Designing a nanobody against a Chryseobacterium PH domain protein

The starting design is a nanobody modelled against a mostly helical surface of a Pleckstrin Homology (PH) domain-containing protein from Chryseobacterium. Its structure, like every structure and binding verdict here, comes from calculation and not from experiment. Residues are numbered sequentially along each chain, without an antibody numbering scheme.

Target sequence: MIRKTILTSIFKRKGGEGANTKLIKEHFNLFSKINYNIYENESPILLYFVYNELWILFTDARIVINENNQQINVCYDELIDVKPALAEEIKMGNKASDFTKLLLNLNNKSSIVIDVEKGSPYKGIYQMLHYISSSNKHEK

Starting nanobody: QVQLQESGGGLVQAGGSLRLSCAASGNIFSDVFMGWYRQAPGKEREFVAGITDDEILYADSVKGRFTISRDNAKNTVYLQMNSLKPEDTAVYYCAALDLRTLEWYWGQGTQVTVSS

The two are predicted to dock like this:
């Protein structure tokens, strides 16, 4: 319940909006821009939107990743850890200011790499997910 | 708030070895990427080697010849450089990335010169 206000505060303080990454204002018609199956009592928080086939939605419950006509859900309960995807970023020759890739480690011992907007949005999203994983207090 | 001091650079003949050290002081953070970058004259700074709690990473050009290690008791990271080649000639910079804030810190650099 208070989770949306905490996540929003973290994103603002530790990061910030970018050209493609915006906090979702109260009463904004999100469904005019993206299509996803909303959970009961779910509150949208942050949208990274590049175009109709490429966006990431952060809610108070999950990450919804839409890529090439596929939607993947990462529930926050599954999140063990979040880190910069250093091997991939360094392999691509990216400087720290250009990082876009976050490695999400999940409680089924799998992992997923997500791409977000570089700069302030990257930092803010990293800190949001770090807070969530720390609150779960599960395995390293 | 973190200061990085490199040492161990110098002149060496091709095929030789050098060991670089990077001592970290100040507010030493526990969740950190530590590594080495190098810059040859007229070139961009490039990644050489890096270390975290979970990973050790090398650039393809140094794999098998260079070894990164760290001594947590001394807050020091080492780069053992073996089988040195003239193309390894560069200023070597220690770098630290605070993985909690994503802030980078850089040393002043140490010159490595490999003569043929």
């Amino acid at each position: 319940m208070i989770r949306k206000t905490i996540l929003t505060s973290i994103f603002k303080r530790k990061g910030g909006e970018g050209a493609n990454t915006k906090l979702i204002k109260e009463h904004f018609n999100l469904f005019s821009k993206i299509n996803y199956n909303i959970y009961e009592n779910e509150s949208p928080i942050l949208l990274y939107f590049v175009y109709n086939e490429l966006w990431i939605l952060f809610t108070d419950a999950r990450i919804v990743i839409n890529e090439n006509n596929q939607q993947i859900n990462v529930c926050y309960d599954e999140l063990i850890d979040v880190k910069p995807a250093l091997a991939e970023e360094i392999k691509m020759g990216n400087k720290a200011s250009d990082f876009t890739k976050l490695l999400l480690n999940l409680n089924n011992k799998s992992s997923i790499v997500i791409d977000v907007e570089k700069g302030s949005p990257y930092k803010g999203i990293y800190q949001m997910l770090h807070y969530i994983s720390s609150s779960n207090k599960h395995e390293k | 708030q973190v200061q990085l001091q490199e040492s161990g650079g110098g002149l060496v003949q091709a095929g030789g070895s050098l060991r670089l050290s990077c001592a970290a002081s100040g507010n030493i953070f526990s969740d950190v990427f530590m590594g080495w970058y190098r810059q040859a004259p007229g070139k961009e700074r490039e990644f050489v080697a890096g270390i975290t709690d979970d990973e050790i990473l090398y650039a393809d050009s140094v794999k098998g010849r260079f070894t990164i290690s760290r001594d947590n008791a001394k807050n020091t990271v080492y780069l053992q450089m073996n089988s040195l080649k003239p193309e390894d000639t560069a200023v070597y910079y220690c770098a630290a990335l605070d993985l909690r804030t994503l802030e980078w810190y850089w040393g002043q650099g140490t010159q490595v010169t490999v003569s043929s």

The binder's F33 (CDR1), F47 (framework) and L57 (CDR2) cover a helical patch formed by target L86, A87 and I90. In CDR3, L99, R100 and L102 lie along the target's P84, Y122, K123, Y126 and Q127, while W104 rests on A96. Binder D54 and E103 form salt bridges with target K83 and K123, respectively. Below, edited residues are the binder's, and their partners are the target's.

What does L57V+E103H do to the starting design, where L57 packs against L86 and A87 and E103 pairs with K123?

Result: predicted binding is much weaker, and no reliable pose emerges. Valine has less reach and histidine lacks the negative charge, so either edit could be responsible.

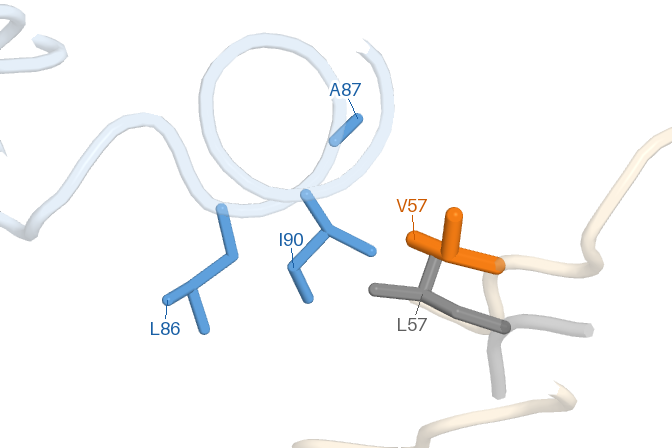
L57V near target L86, A87 and I90, with the old side chain gray, the new one orange and the target blue. The close-ups each come from a single predicted structure, whose polar contacts are dashed; the text follows the consensus of the predictions, so the two can differ.

How does F33R+L97V fare, given that F33 covers L86 and I90 while L97, in CDR3, only grazes L86 and F99?

Result: the calculation strongly disfavors it and cannot place it with confidence. A charged arginine probably suits the nonpolar patch poorly, though shortening L97 may also matter.

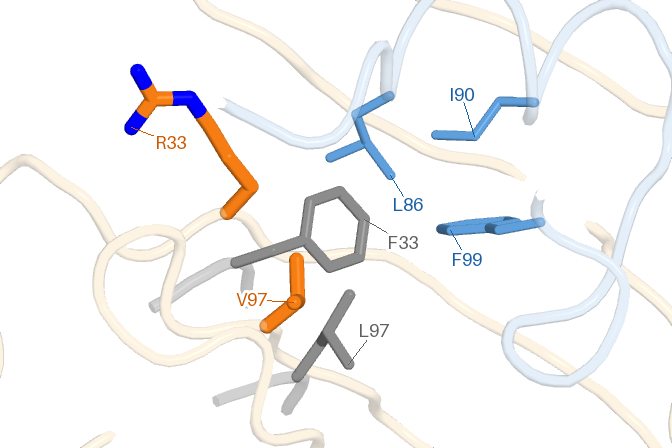
F33R+L97V with target L86, I90 and F99.

R100 hydrogen-bonds to Q127 through its backbone, and W104 rests on A96. What follows from R100L+W104Y?

Result: predicted binding is stronger, and this variant becomes the running best. L100 keeps the backbone bond and adds packing against H130, while Y104 stays on A96 and L99 leaves P84. The added packing may help, but the two edits share the credit.

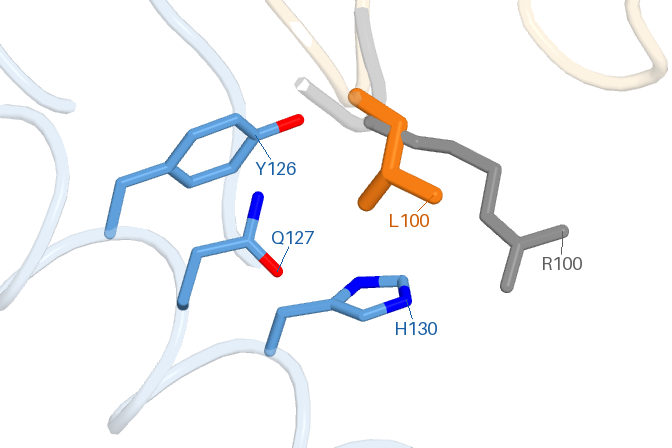
R100L with target Y126, Q127 and H130.

D54 pairs with K83 but sits near the like-charged D81, and L99 touches L86 while its backbone bonds to Y126. How does D54Y+L99G compare?

Result: it is computed to be unfavorable, with its position on the target uncertain. Any relief from repulsion seems outweighed by giving up the salt bridge, the leucine side chain, or both.

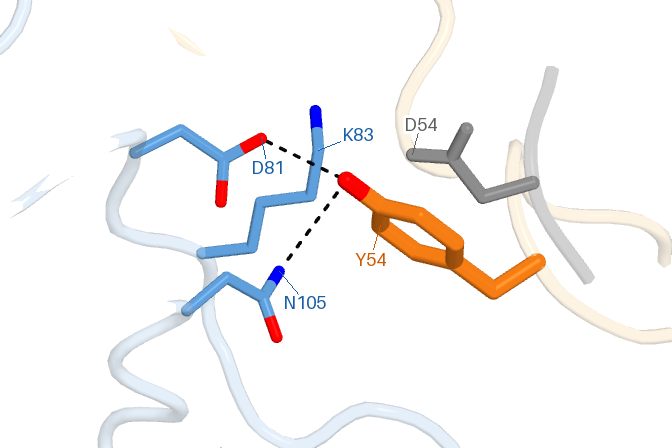
D54Y with target D81, K83 and N105.

What about E55Y+L97Y, where E55 in CDR2 brushes L86 and A87, and L97 now packs against F99?

Result: predicted binding is far weaker, and the model finds no convincing pose. Two bulky rings may be hard to accommodate, though neither is tested alone.

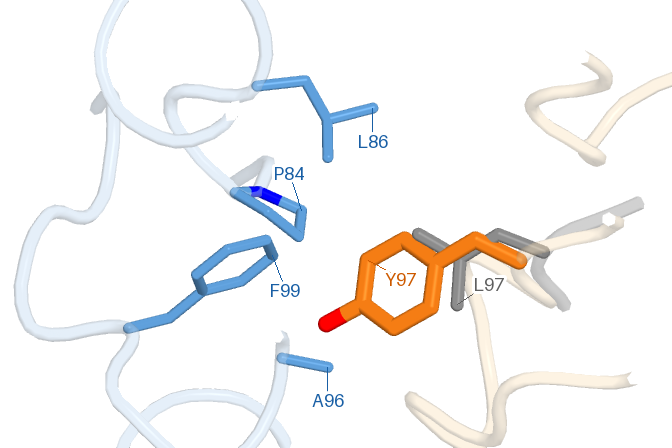
L97Y with target P84, L86, A96 and F99.

T52 in CDR2 lightly touches L86, and L102 lies against F99 and Y122. What does T52L+L102K bring?

Result: the variant is strongly disfavored by the calculation and has no dependable pose. Lysine would put a charge among aromatic rings and near K123, a plausible cost alongside any from the larger residue at 52.

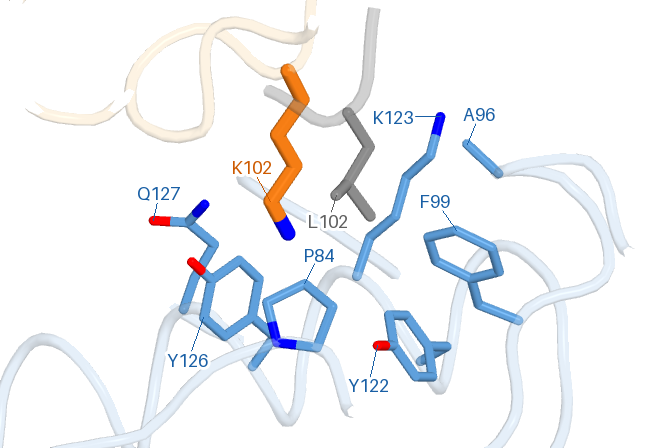
L102K laid onto the earlier design's pose, with target P84, A96, F99, Y122, K123, Y126 and Q127.

With F33 on L86 and I90 and L97 on F99, what happens when F33W+L97F enlarges both?

Result: the change is computed to be highly unfavorable, and the placement is unreliable. Both side chains remain hydrophobic, so size or shape is the likelier problem.

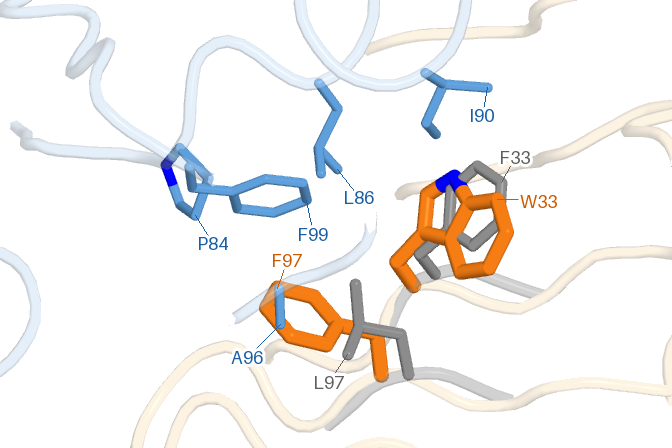
F33W+L97F with target P84, L86, I90, A96 and F99.

L57 covers L86 and A87, while L99 meets L86 and Y126. Where does L57F+L99Q lead?

Result: predicted binding is weaker. F57 keeps the same partners, and Q99 retains the backbone bond to Y126 but trades L86 for P84. Binder D31 gains a salt bridge with K83, L102 reaches Y126, and D54 is no longer close to D81. These apparent gains leave the decline largely unexplained.

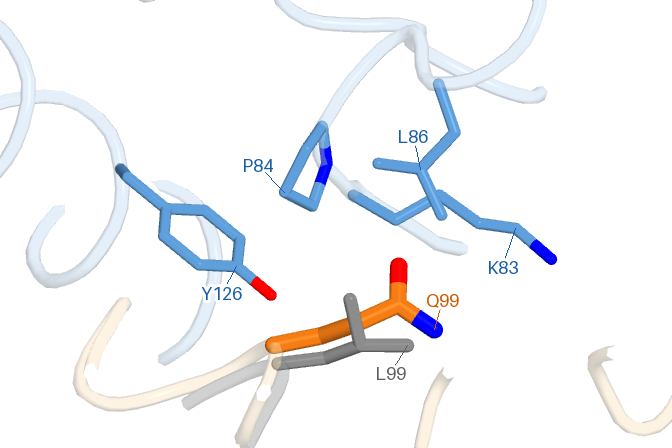
L99Q with target K83, P84, L86 and Y126.

What is the effect of F33L+T101S, which replaces the ring on L86 and I90 and a CDR3 threonine with no lasting target contact?

Result: the calculation favors it, and it is carried forward as the running best. L33 only skims L86 and I90, S101 grazes K123, and Y104 gains a hydrogen bond to the backbone of A96. Smaller side chains may let the binder settle differently, though their contributions cannot be separated.

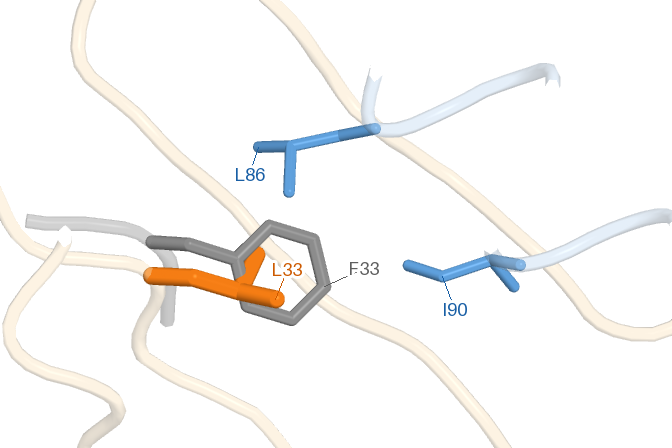
F33L with target L86 and I90.

L33 now sits lightly on L86 and I90, and L57 still covers L86 and A87. How does L33F+L57D perform?

Result: predicted binding is much weaker, with no trustworthy pose. Since F33 allowed a pose in earlier designs, the main suspect is the charge that aspartate brings to a nonpolar patch.

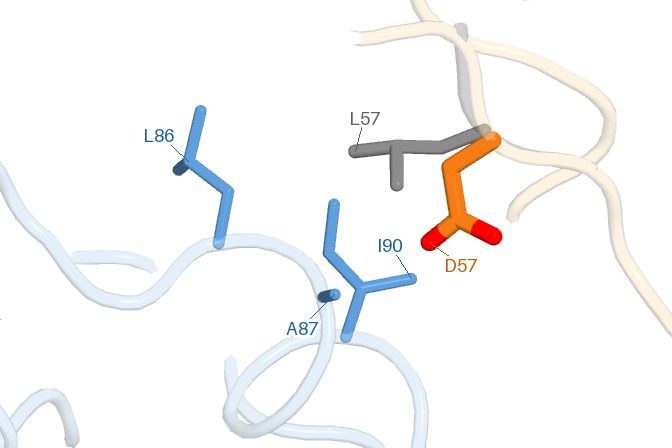
L57D laid onto the earlier design's pose, with target L86, A87 and I90.

What comes of L33S+D54E, which alters that light contact with L86 and I90 and the salt bridge to K83?

Result: it is computed to be very unfavorable, and its pose is unresolved. Serine offers little nonpolar surface, and glutamate keeps the charge but carries it farther out. Either could upset the fit.

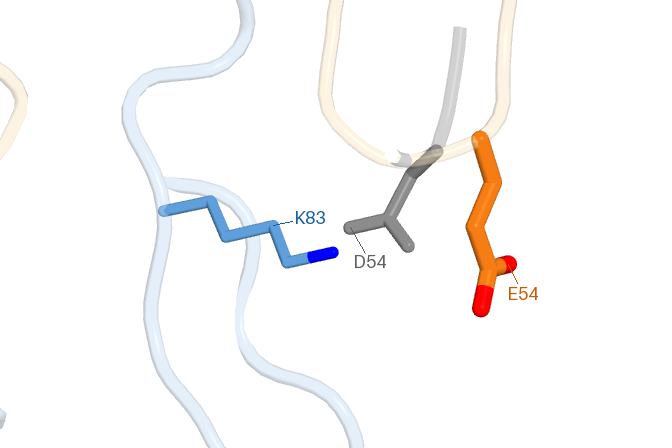
D54E with target K83.

L100 packs against Y126 and H130, while Y104 touches K95 and A96 and bonds to the A96 backbone. What does L100N+Y104W do?

Result: the calculation heavily disfavors it. N100 keeps only the backbone bond to Q127, and W104 contacts A96 and F99 without the hydrogen bond. Binder L99 and L102 shift toward P84, leaving L86 and F99, and E44 pairs with K95. The lost packing and hydrogen bond probably outweigh these new contacts.

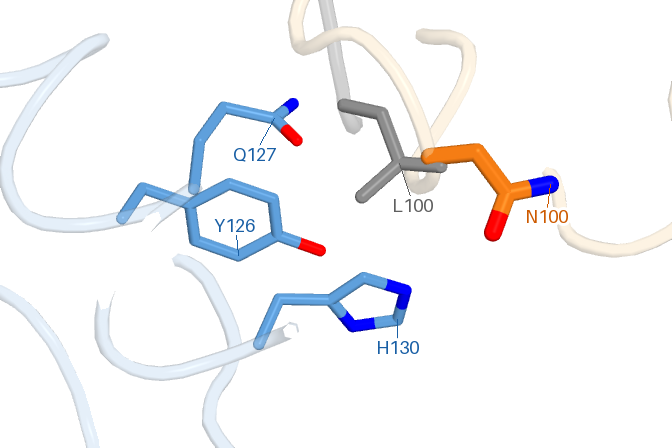
L100N with target Y126, Q127 and H130.

Neither I28 in CDR1 nor D98 in CDR3 touches the target consistently. How does I28V+D98R turn out?

Result: predicted binding is stronger, making this the running best. The new residues also lack steady contacts, but L33 packs against L86, and L99 regains P84 while losing its backbone bond to Y126. The contacts offer no clear explanation, and the effect may be indirect, through loop shape or overall charge.

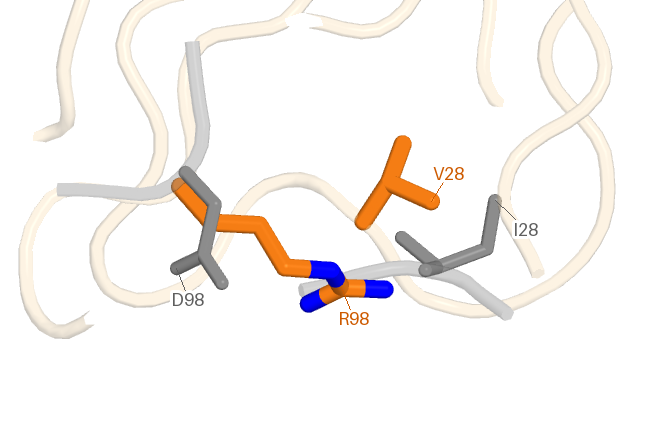
I28V+D98R, with no target residue near enough to be drawn.

D54 pairs with K83, and S101 grazes K123 and Q127. What does moving a negative charge by D54H+S101D achieve?

Result: the variant is disfavored by the calculation. H54 makes only slight contact with K83, and D101 still just grazes its neighbors. The likely cost is a salt bridge lost without replacement.

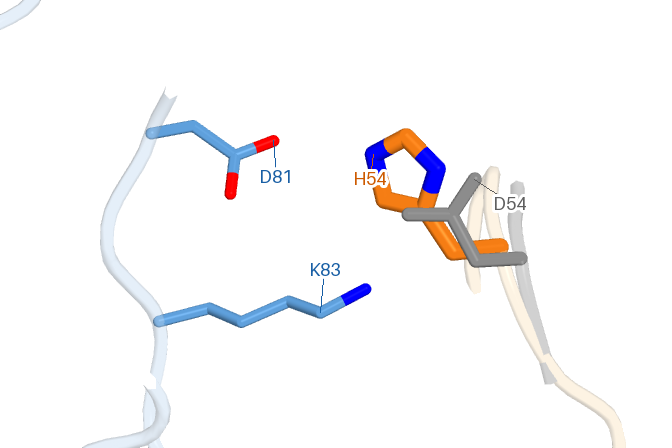
D54H with target D81 and K83.

With L100 against Y126 and H130, and Y104 packed on and bonded to A96, how does L100R+Y104L compare?

Result: predicted binding is far weaker. R100 keeps the bond to Q127 and both packs against and hydrogen-bonds to H130, but loses Y126. L104 has no stable contact. Losing the grip on A96 probably matters, and the return to arginine may add to the cost.

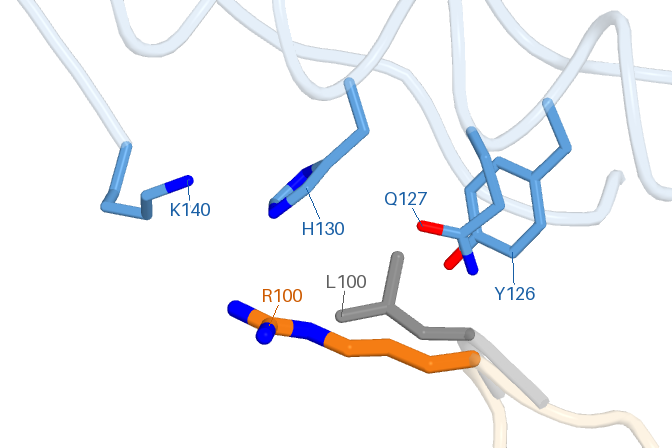
L100R with target Y126, Q127, H130 and K140.

L33 rests on L86, and L102 nestles among A96, F99, Y122 and K123. What happens with L33Y+L102I?

Result: it is computed to be strongly unfavorable. Y33 reaches I90 as well as L86, I102 exchanges F99 for Y126, and Y104 loses its hydrogen bond to A96. A larger ring or a differently branched side chain may nudge CDR3 out of position.

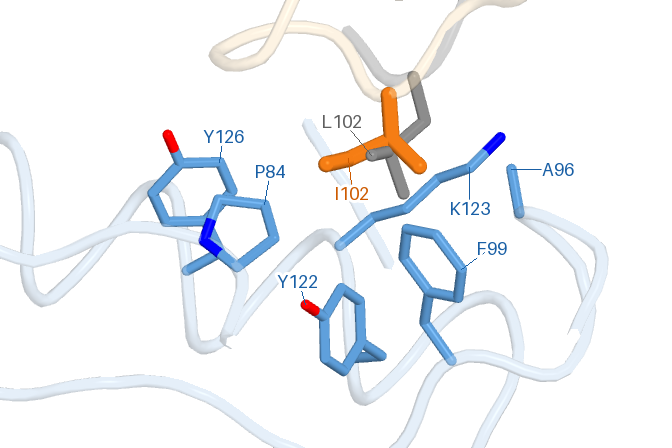
L102I with target P84, A96, F99, Y122, K123 and Y126.

The best design overall carries I28V+F33L+D98R+R100L+T101S+W104Y. Its predicted binding is much stronger than that of the starting design, and its modelled interface is moderately confident.

Final nanobody: QVQLQESGGGLVQAGGSLRLSCAASGNVFSDVLMGWYRQAPGKEREFVAGITDDEILYADSVKGRFTISRDNAKNTVYLQMNSLKPEDTAVYYCAALRLLSLEYYWGQGTQVTVSS

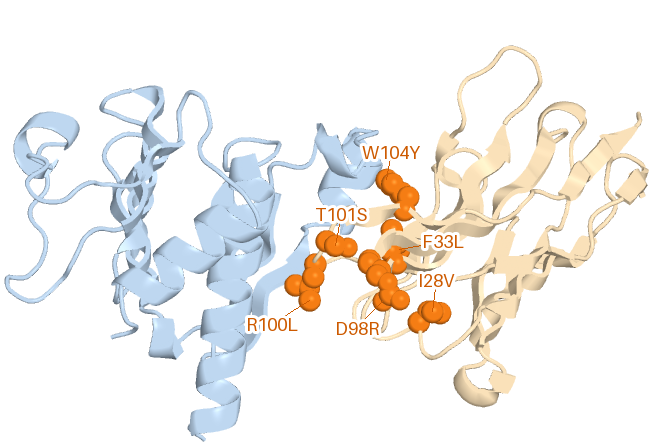
The final complex, with the target pale blue, the binder pale orange and side chains that differ from the start as orange spheres.

For this target, the predictions favor a largely nonpolar interface rich in leucines, although paired edits make each position's preference an inference. Binder L33, L57 and F47 cover the target helix bearing L86, A87 and I90. In CDR3, L97 meets A96 and F99, L99 meets P84, L86 and Y126, and L102 fits among A96, F99, Y122 and K123. L100 packs against Y126 and H130 while its backbone bonds to Q127.

Two polar features are also favored: aspartate at 54 to pair with target K83, and tyrosine at 104 to pack against A96 and bond to its backbone. V28, R98 and S101 accompany computed gains without a clear direct role.

The calculations argue against charged or polar replacements for the leucines, larger rings at 33, 57 or 97, and replacing D54 or Y104. Even valine at 57 or 97 and isoleucine at 102 appear only in disfavored variants, suggesting that shape matters here as well as hydrophobicity.